# Designing a minibinder against a cupin type-2 domain-containing protein

The target is a cupin type-2 domain-containing protein from Verrucomicrobiota.

Target sequence, possibly a single domain: MDIVNIDQAEPFRTKDGSEIRELLAHRNSSIRSQSLAEARIPIGGSTMEHYHTKAEEIYYITHGTGRMKIGQAERDVRPGDAIAIPPGQAHKLWNTGEELLRLLCCCAPAYEHDDTIITELGQA

Starting binder: SKEEERALIRMIENVFAVFAELRKQADSEEEKARLLEIQNEILNILYDRLMAARRQRWRASQAQ

Predicted complex (target, then binder):
Amino acid sequence: MDIVNIDQAEPFRTKDGSEIRELLAHRNSSIRSQSLAEARIPIGGSTMEHYHTKAEEIYYITHGTGRMKIGQAERDVRPGDAIAIPPGQAHKLWNTGEELLRLLCCCAPAYEHDDTIITELGQA
Amino acid sequence: SKEEERALIRMIENVFAVFAELRKQADSEEEKARLLEIQNEILNILYDRLMAARRQRWRASQAQ
């Protein structure tokens, strides 16, 4: 039985600059068709703008508040919001709140690092 | 191993730090874009190694 508690998941920084805790994916479990991770974005931070060539993604905000951009649309987001991100759609998430922004990321098919294409020029 | 994974995670962080500094010193947007491309190529190698190490540890935990 593959059970991962987030407190035991060791984080790493992913291509968009956010801190990722993989929960379940094909590389640490028997799951093959989808993946689940938690992303954390510090106060004043954001992801780099990016899209996925194959995967559709759901963000689910668990803590904090932010601003989400998909294509040209922007919306404020808060805990309990679920955000649908189709493949090929460039998106960016800013932490606009006063606490760590935490969200779940579901991908189908499962997340692959080479499926992520950064569209934002690297700004310090 | 866990030690290998932690080393790879440190290498990933170091790549981000080095390339952020290189981009601050870049003279053009074209150079900044090229540096990001190189950063992402290096990161893909490190992510592949990290995921392979994690997969191997998971497979070992499934052995009877």

All structures and outcomes here are computed predictions, not experimental measurements.

## Along the binder's second helix

The variant combining E37R and D48E is predicted to bind more tightly than the starting design. Neither original residue has a steady target contact. Binder Arg37 now grazes target Gln123, while Glu48 has no partner. Nearby, binder Ala33 gains a backbone hydrogen bond to Gln123, and binder Leu36 settles against target Glu120 and Leu121. This grip on the target's tail may explain the gain, though neither change can be credited alone. Both are carried forward in the running best.

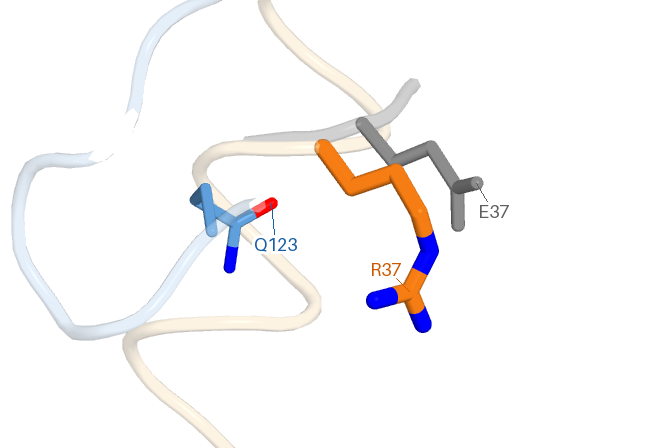
E37R beside target Gln123, with the old side chain gray, the new one orange and the target blue. These views use one predicted model apiece and draw its polar contacts as dashes; the text goes by what most predictions agree on, which may be fewer bonds.

If K32R and L50F are made, predicted binding is comparable. Binder residue 32 only brushes target Leu121 as either lysine or arginine, and binder Phe50 rests on target Phe12 as leucine did. Both changes preserve the side chain's general chemistry, and neither is kept.

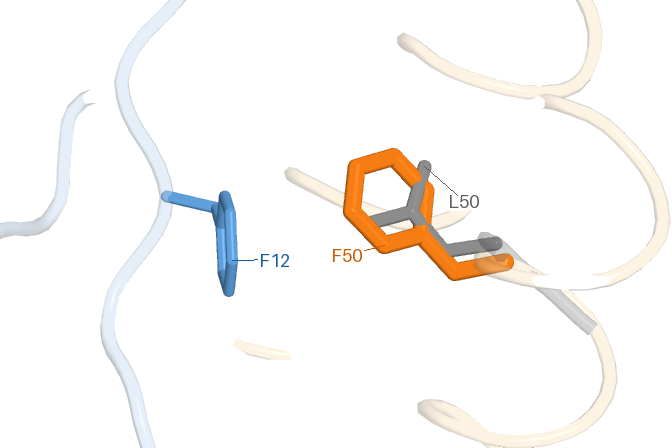
L50F beside target Phe12.

Here is the call for R55I: predicted binding is flat. Binder Ile55 lies against target Arg27, as the arginine did. Removing a positive charge beside another might seem helpful, but any benefit may be offset by binder Trp58 losing its hydrogen bond to target Asp2. Arg55 stays.

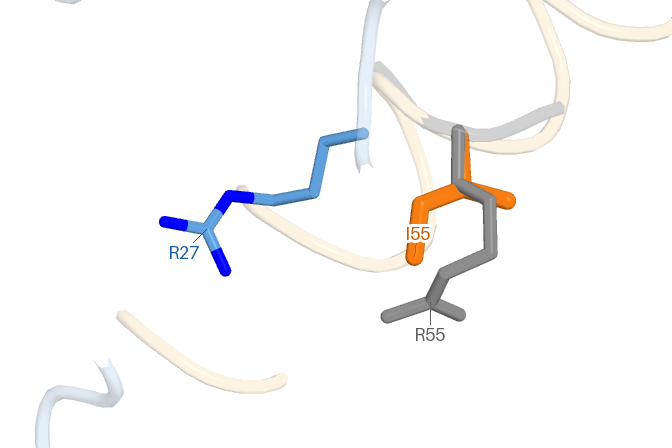
R55I beside target Arg27.

## Around target Lys15 and Met48

The F16D variant is expected to bind far less tightly than the running best. Phe16, on the binder's first helix, covers target Arg13, Thr14, Lys15 and Gly17. With aspartate, no reliable bound arrangement emerges. A short, charged side chain probably cannot replace the ring's broad surface, and is costly to bury. Phe16 stays.

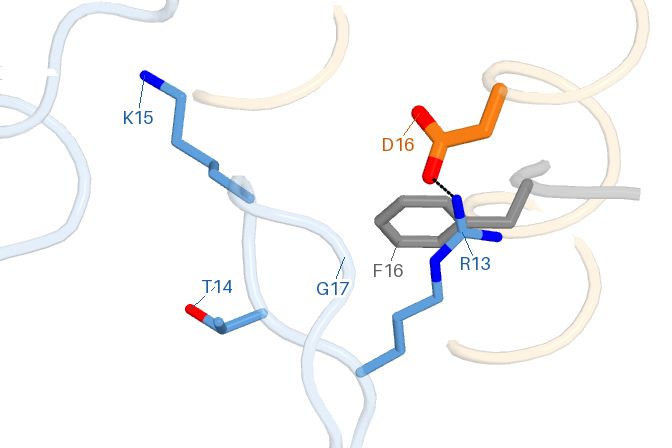
F16D with target Arg13, Thr14, Lys15 and Gly17.

If Q39K is made, binding is predicted to be poorer. Binder Gln39 lightly touches target Met48, whereas lysine finds no steady partner. Binder Leu36 also trades target Met48 and Glu120 for Ile118, and binder Ala33 loses its hydrogen bond. Glutamine may therefore help seat its neighbors, and it is retained.

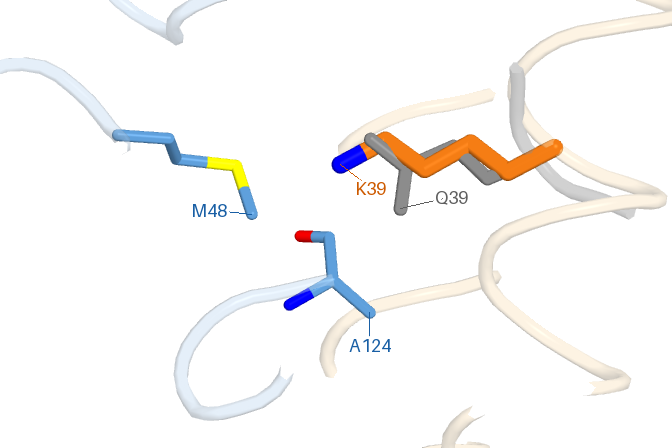
Q39K with target Met48 and Ala124.

For Y47W, the call is that predicted binding is sharply down. Binder Tyr47 nestles among target Phe12, Thr14, Lys15 and His113, and hydrogen-bonds to the backbone of target Arg13 and Lys15. Tryptophan keeps the packing but loses the bond to Lys15, and binder Phe16, Asn40 and Asn44 all lose contact with that lysine too. The bulkier ring, lacking tyrosine's hydroxyl, seems to disturb the whole cluster. Tyr47 stays.

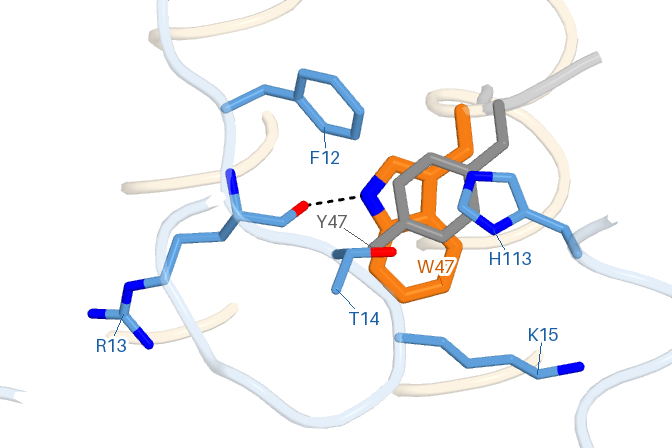
Y47W with target Phe12, Arg13, Thr14, Lys15 and His113.

The N40S variant is expected to bind about as well as the running best. Binder Asn40 leans on target Lys15, while the smaller serine only skims Lys15 and target Ile118. The hydrogen bond from binder Ala33 also disappears, suggesting that neither it nor the asparagine's packing is essential. The change is not kept.

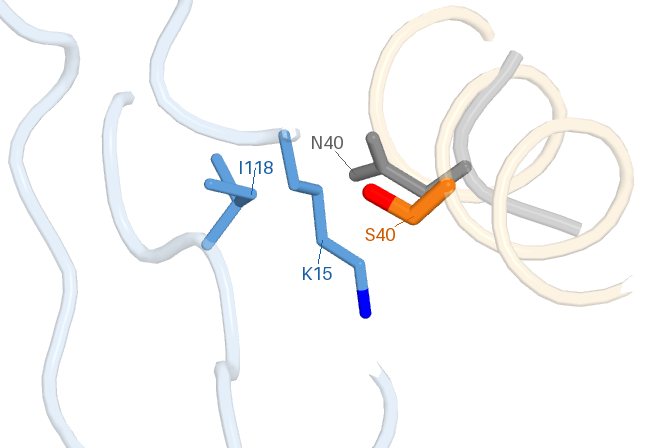
N40S with target Lys15 and Ile118.

If F16Y is made, predicted binding is far poorer. Tyrosine adds just a hydroxyl to the binder ring covering target Arg13 through Lys15 and Gly17, yet the complex can no longer be modelled with confidence. There are no new contacts to interpret, but together with F16D this suggests a snug site that tolerates polar groups badly. Phe16 is retained.

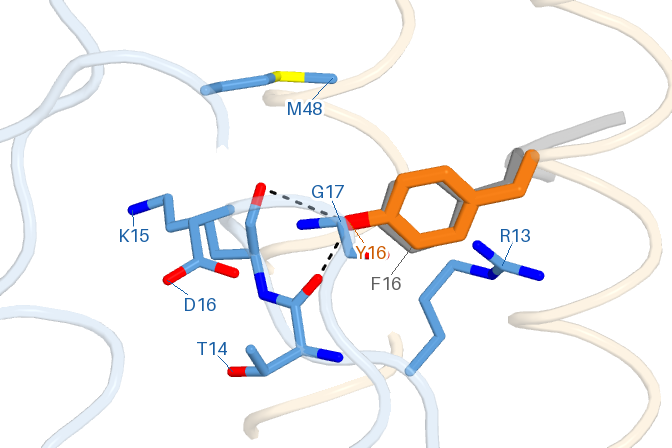
F16Y with target Arg13 through Gly17 and Met48.

## Target Phe12 and His113

Here is the call for M51F: predicted binding is up. Binder Met51 contacts target Phe12, Glu22, Arg27 and His113. Phenylalanine exchanges Glu22 for target Tyr111, so its ring sits among aromatic neighbors, which plausibly suit it better than they do a flexible chain. Binder Asn44 now also touches His113, binder Glu48 hydrogen-bonds to it, and binder Tyr47 adds a bond to the backbone of target Thr14. M51F joins the running best.

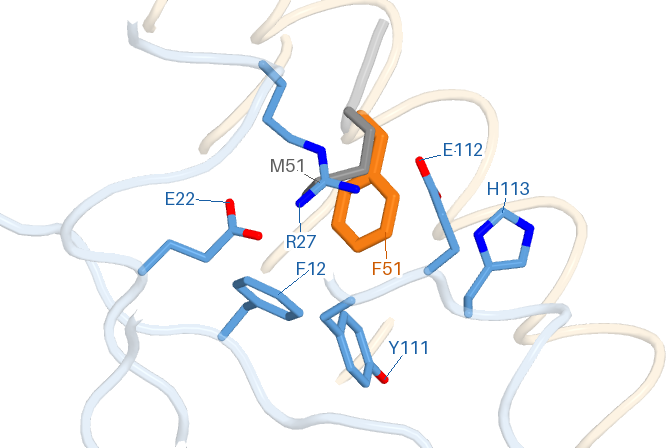
M51F with target Phe12, Glu22, Arg27, Tyr111, Glu112 and His113.

The variant with E48D and L50A is predicted to bind less tightly than the running best. The shorter binder Asp48 keeps the hydrogen bond to target His113 but loses the packing, and binder Ala50 no longer reaches target Phe12. Binder Ile9 and Arg54 lose contacts with target Glu10 as well. Both changes trim contact surface, so either could be responsible, and both are dropped.

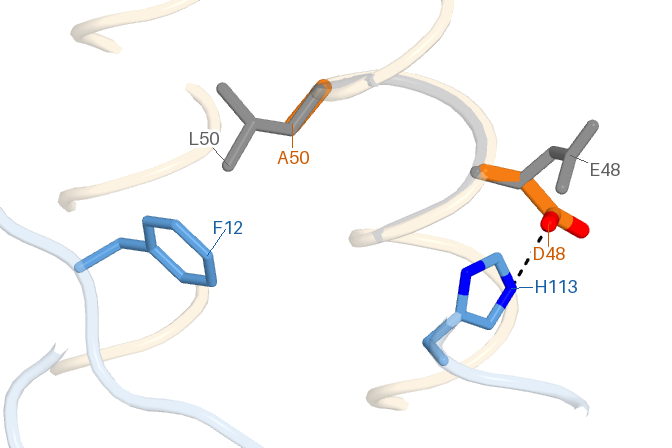
E48D and L50A with target Phe12 and His113.

## Target Met48 and the ends of the target chain

If Q39V is made, binding is expected to be much poorer. Like lysine earlier, binder Val39 loses the light touch on target Met48. Binder Leu36 again leaves Met48 and Glu120 for target Ile118, and the Ala33 hydrogen bond goes. Valine's branching near the backbone is unfavorable in helices, which might explain the larger penalty; the contacts alone do not. Gln39 stays.

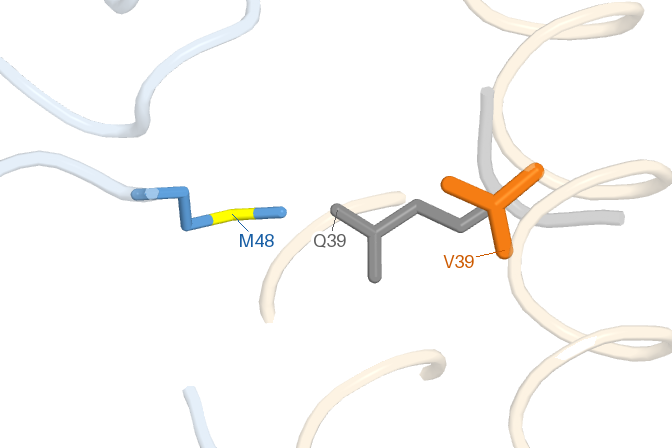
Q39V beside target Met48.

For R37Y, the call is that predicted binding is flat. In the running best, binder Arg37 lies against target Gln123, which tyrosine only just reaches. Nothing else shifts, so this contact seems to contribute little. Arg37 stays.

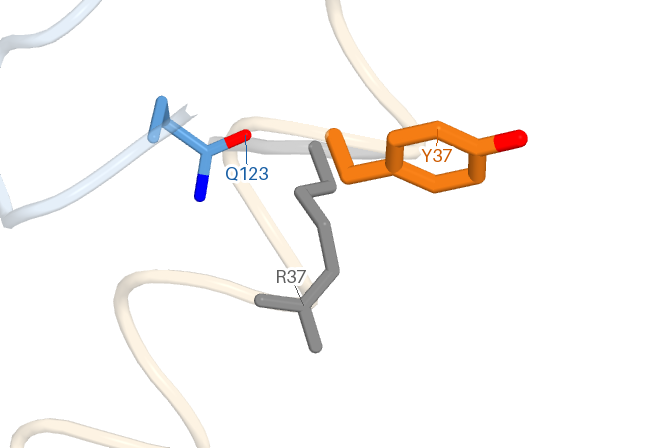
R37Y beside target Gln123.

The variant with R37Q and W58Y is predicted to bind about as well as the running best. Binder Gln37 makes only glancing contact with target Gln123. Binder Tyr58 rests on target Asn28 and Ser29 as tryptophan did, but swaps a hydrogen bond to the Asn28 backbone for bonding and packing with target Asp2. This looks like an even trade, and neither change is kept.

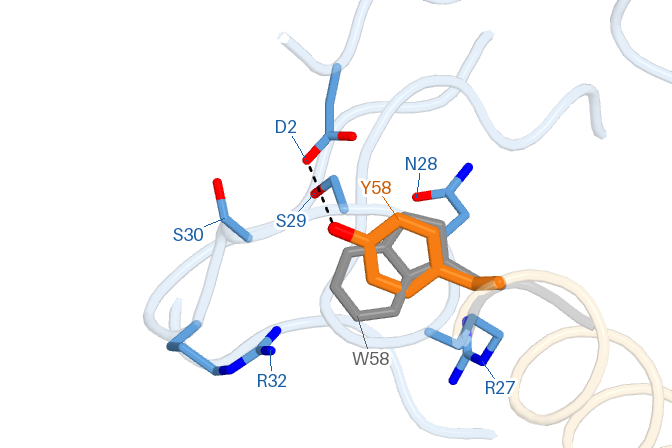
W58Y with target Asp2, Arg27 through Ser30, and Arg32.

## Target Arg13, Lys15 and Ile118

If I12E and N40H are made, predicted binding is far poorer. Beforehand, binder Ile12 grazes target Arg13 and binder Asn40 leans on target Lys15; afterward, the binder has no dependable placement. A new charge on the first helix or a bulky ring near Lys15 could be at fault, but the effects cannot be separated. Both changes are dropped.

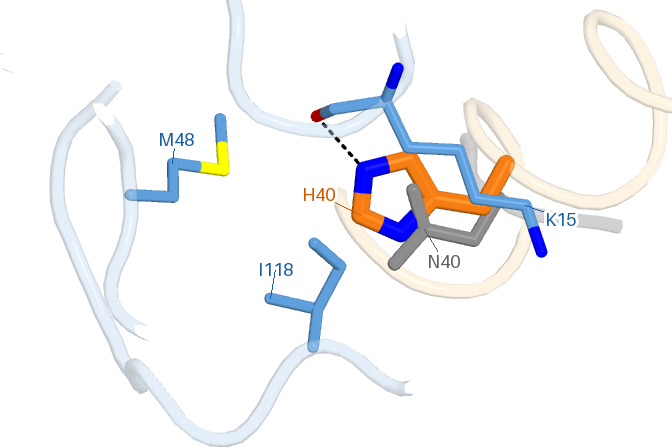
N40H with target Lys15, Met48 and Ile118.

Here is the call for N40L: predicted binding is up. Binder Leu40 keeps asparagine's contact with target Lys15 and adds packing against target Ile118, with nothing altered elsewhere. Lysine has a long hydrocarbon stem beneath its charged tip, so leucine probably bridges two nonpolar surfaces that serine could only skim. N40L joins the running best.

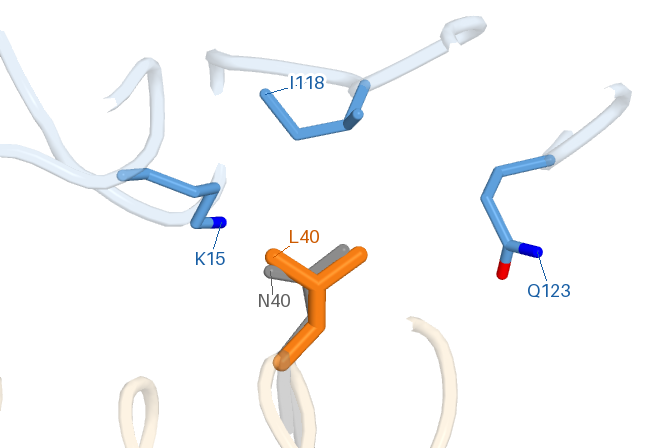
N40L with target Lys15, Ile118 and Gln123.

The variant with I12M and L40E is expected to bind far less tightly than the running best. Binder Met12 gives up isoleucine's packing on target Arg13 and merely brushes target Phe12. Binder Glu40 forms a salt bridge with target Lys15 but loses Ile118, while binder Phe16 loses its contact with Lys15. The charge pair apparently cannot repay the lost packing, although the blame cannot be assigned to one change. Neither is kept.

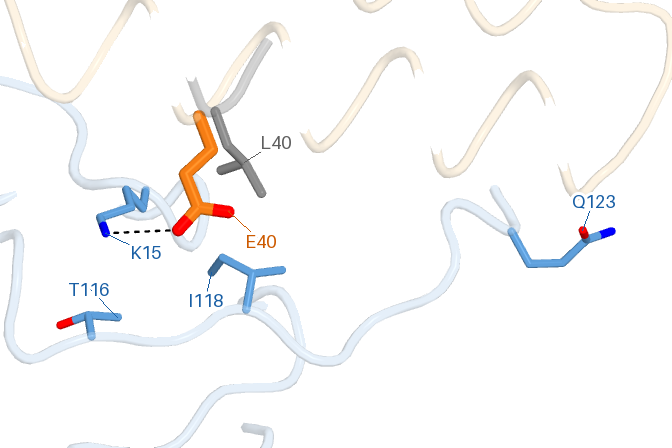
L40E with target Lys15, Thr116, Ile118 and Gln123.

## The whole interface

The best design overall carries E37R, N40L, D48E and M51F. It is predicted to bind far better than the start, with a confidently modelled interface.

Final binder: SKEEERALIRMIENVFAVFAELRKQADSEEEKARLLRIQLEILNILYERLFAARRQRWRASQAQ

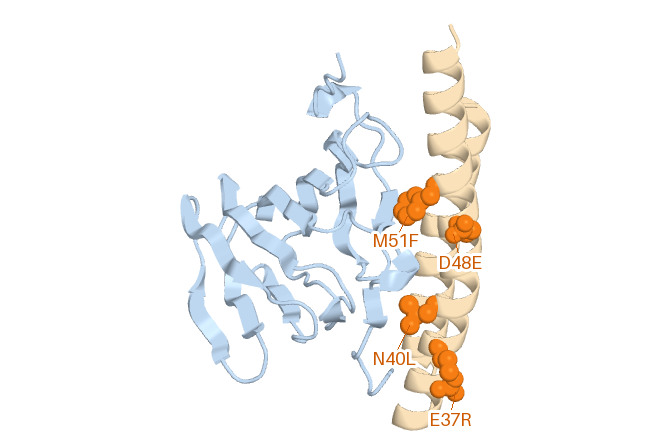
The final complex, with the target pale blue, the binder pale orange and side chains that differ from the start as orange spheres.

The predictions favor a binder that closely covers the target from Phe12 to Lys15. They prefer phenylalanine at binder position 16, tyrosine at 47 for its hydrogen bonds to the target backbone, phenylalanine at 51 among the target's aromatic rings, and leucine at 40 between target Lys15 and Ile118. Gln39 is worth keeping despite its faint contact. Evidence from paired changes also supports isoleucine at 12, glutamate at 48 and a sizable nonpolar side chain at 50.

Binder positions 32, 37, 55 and 58 tolerate the alternatives tried. The predictions disfavor polar groups at 16, tryptophan at 47, lysine or valine at 39, shortening 48 and 50 together, and the paired changes that put glutamate at 12 or 40, even where a salt bridge forms.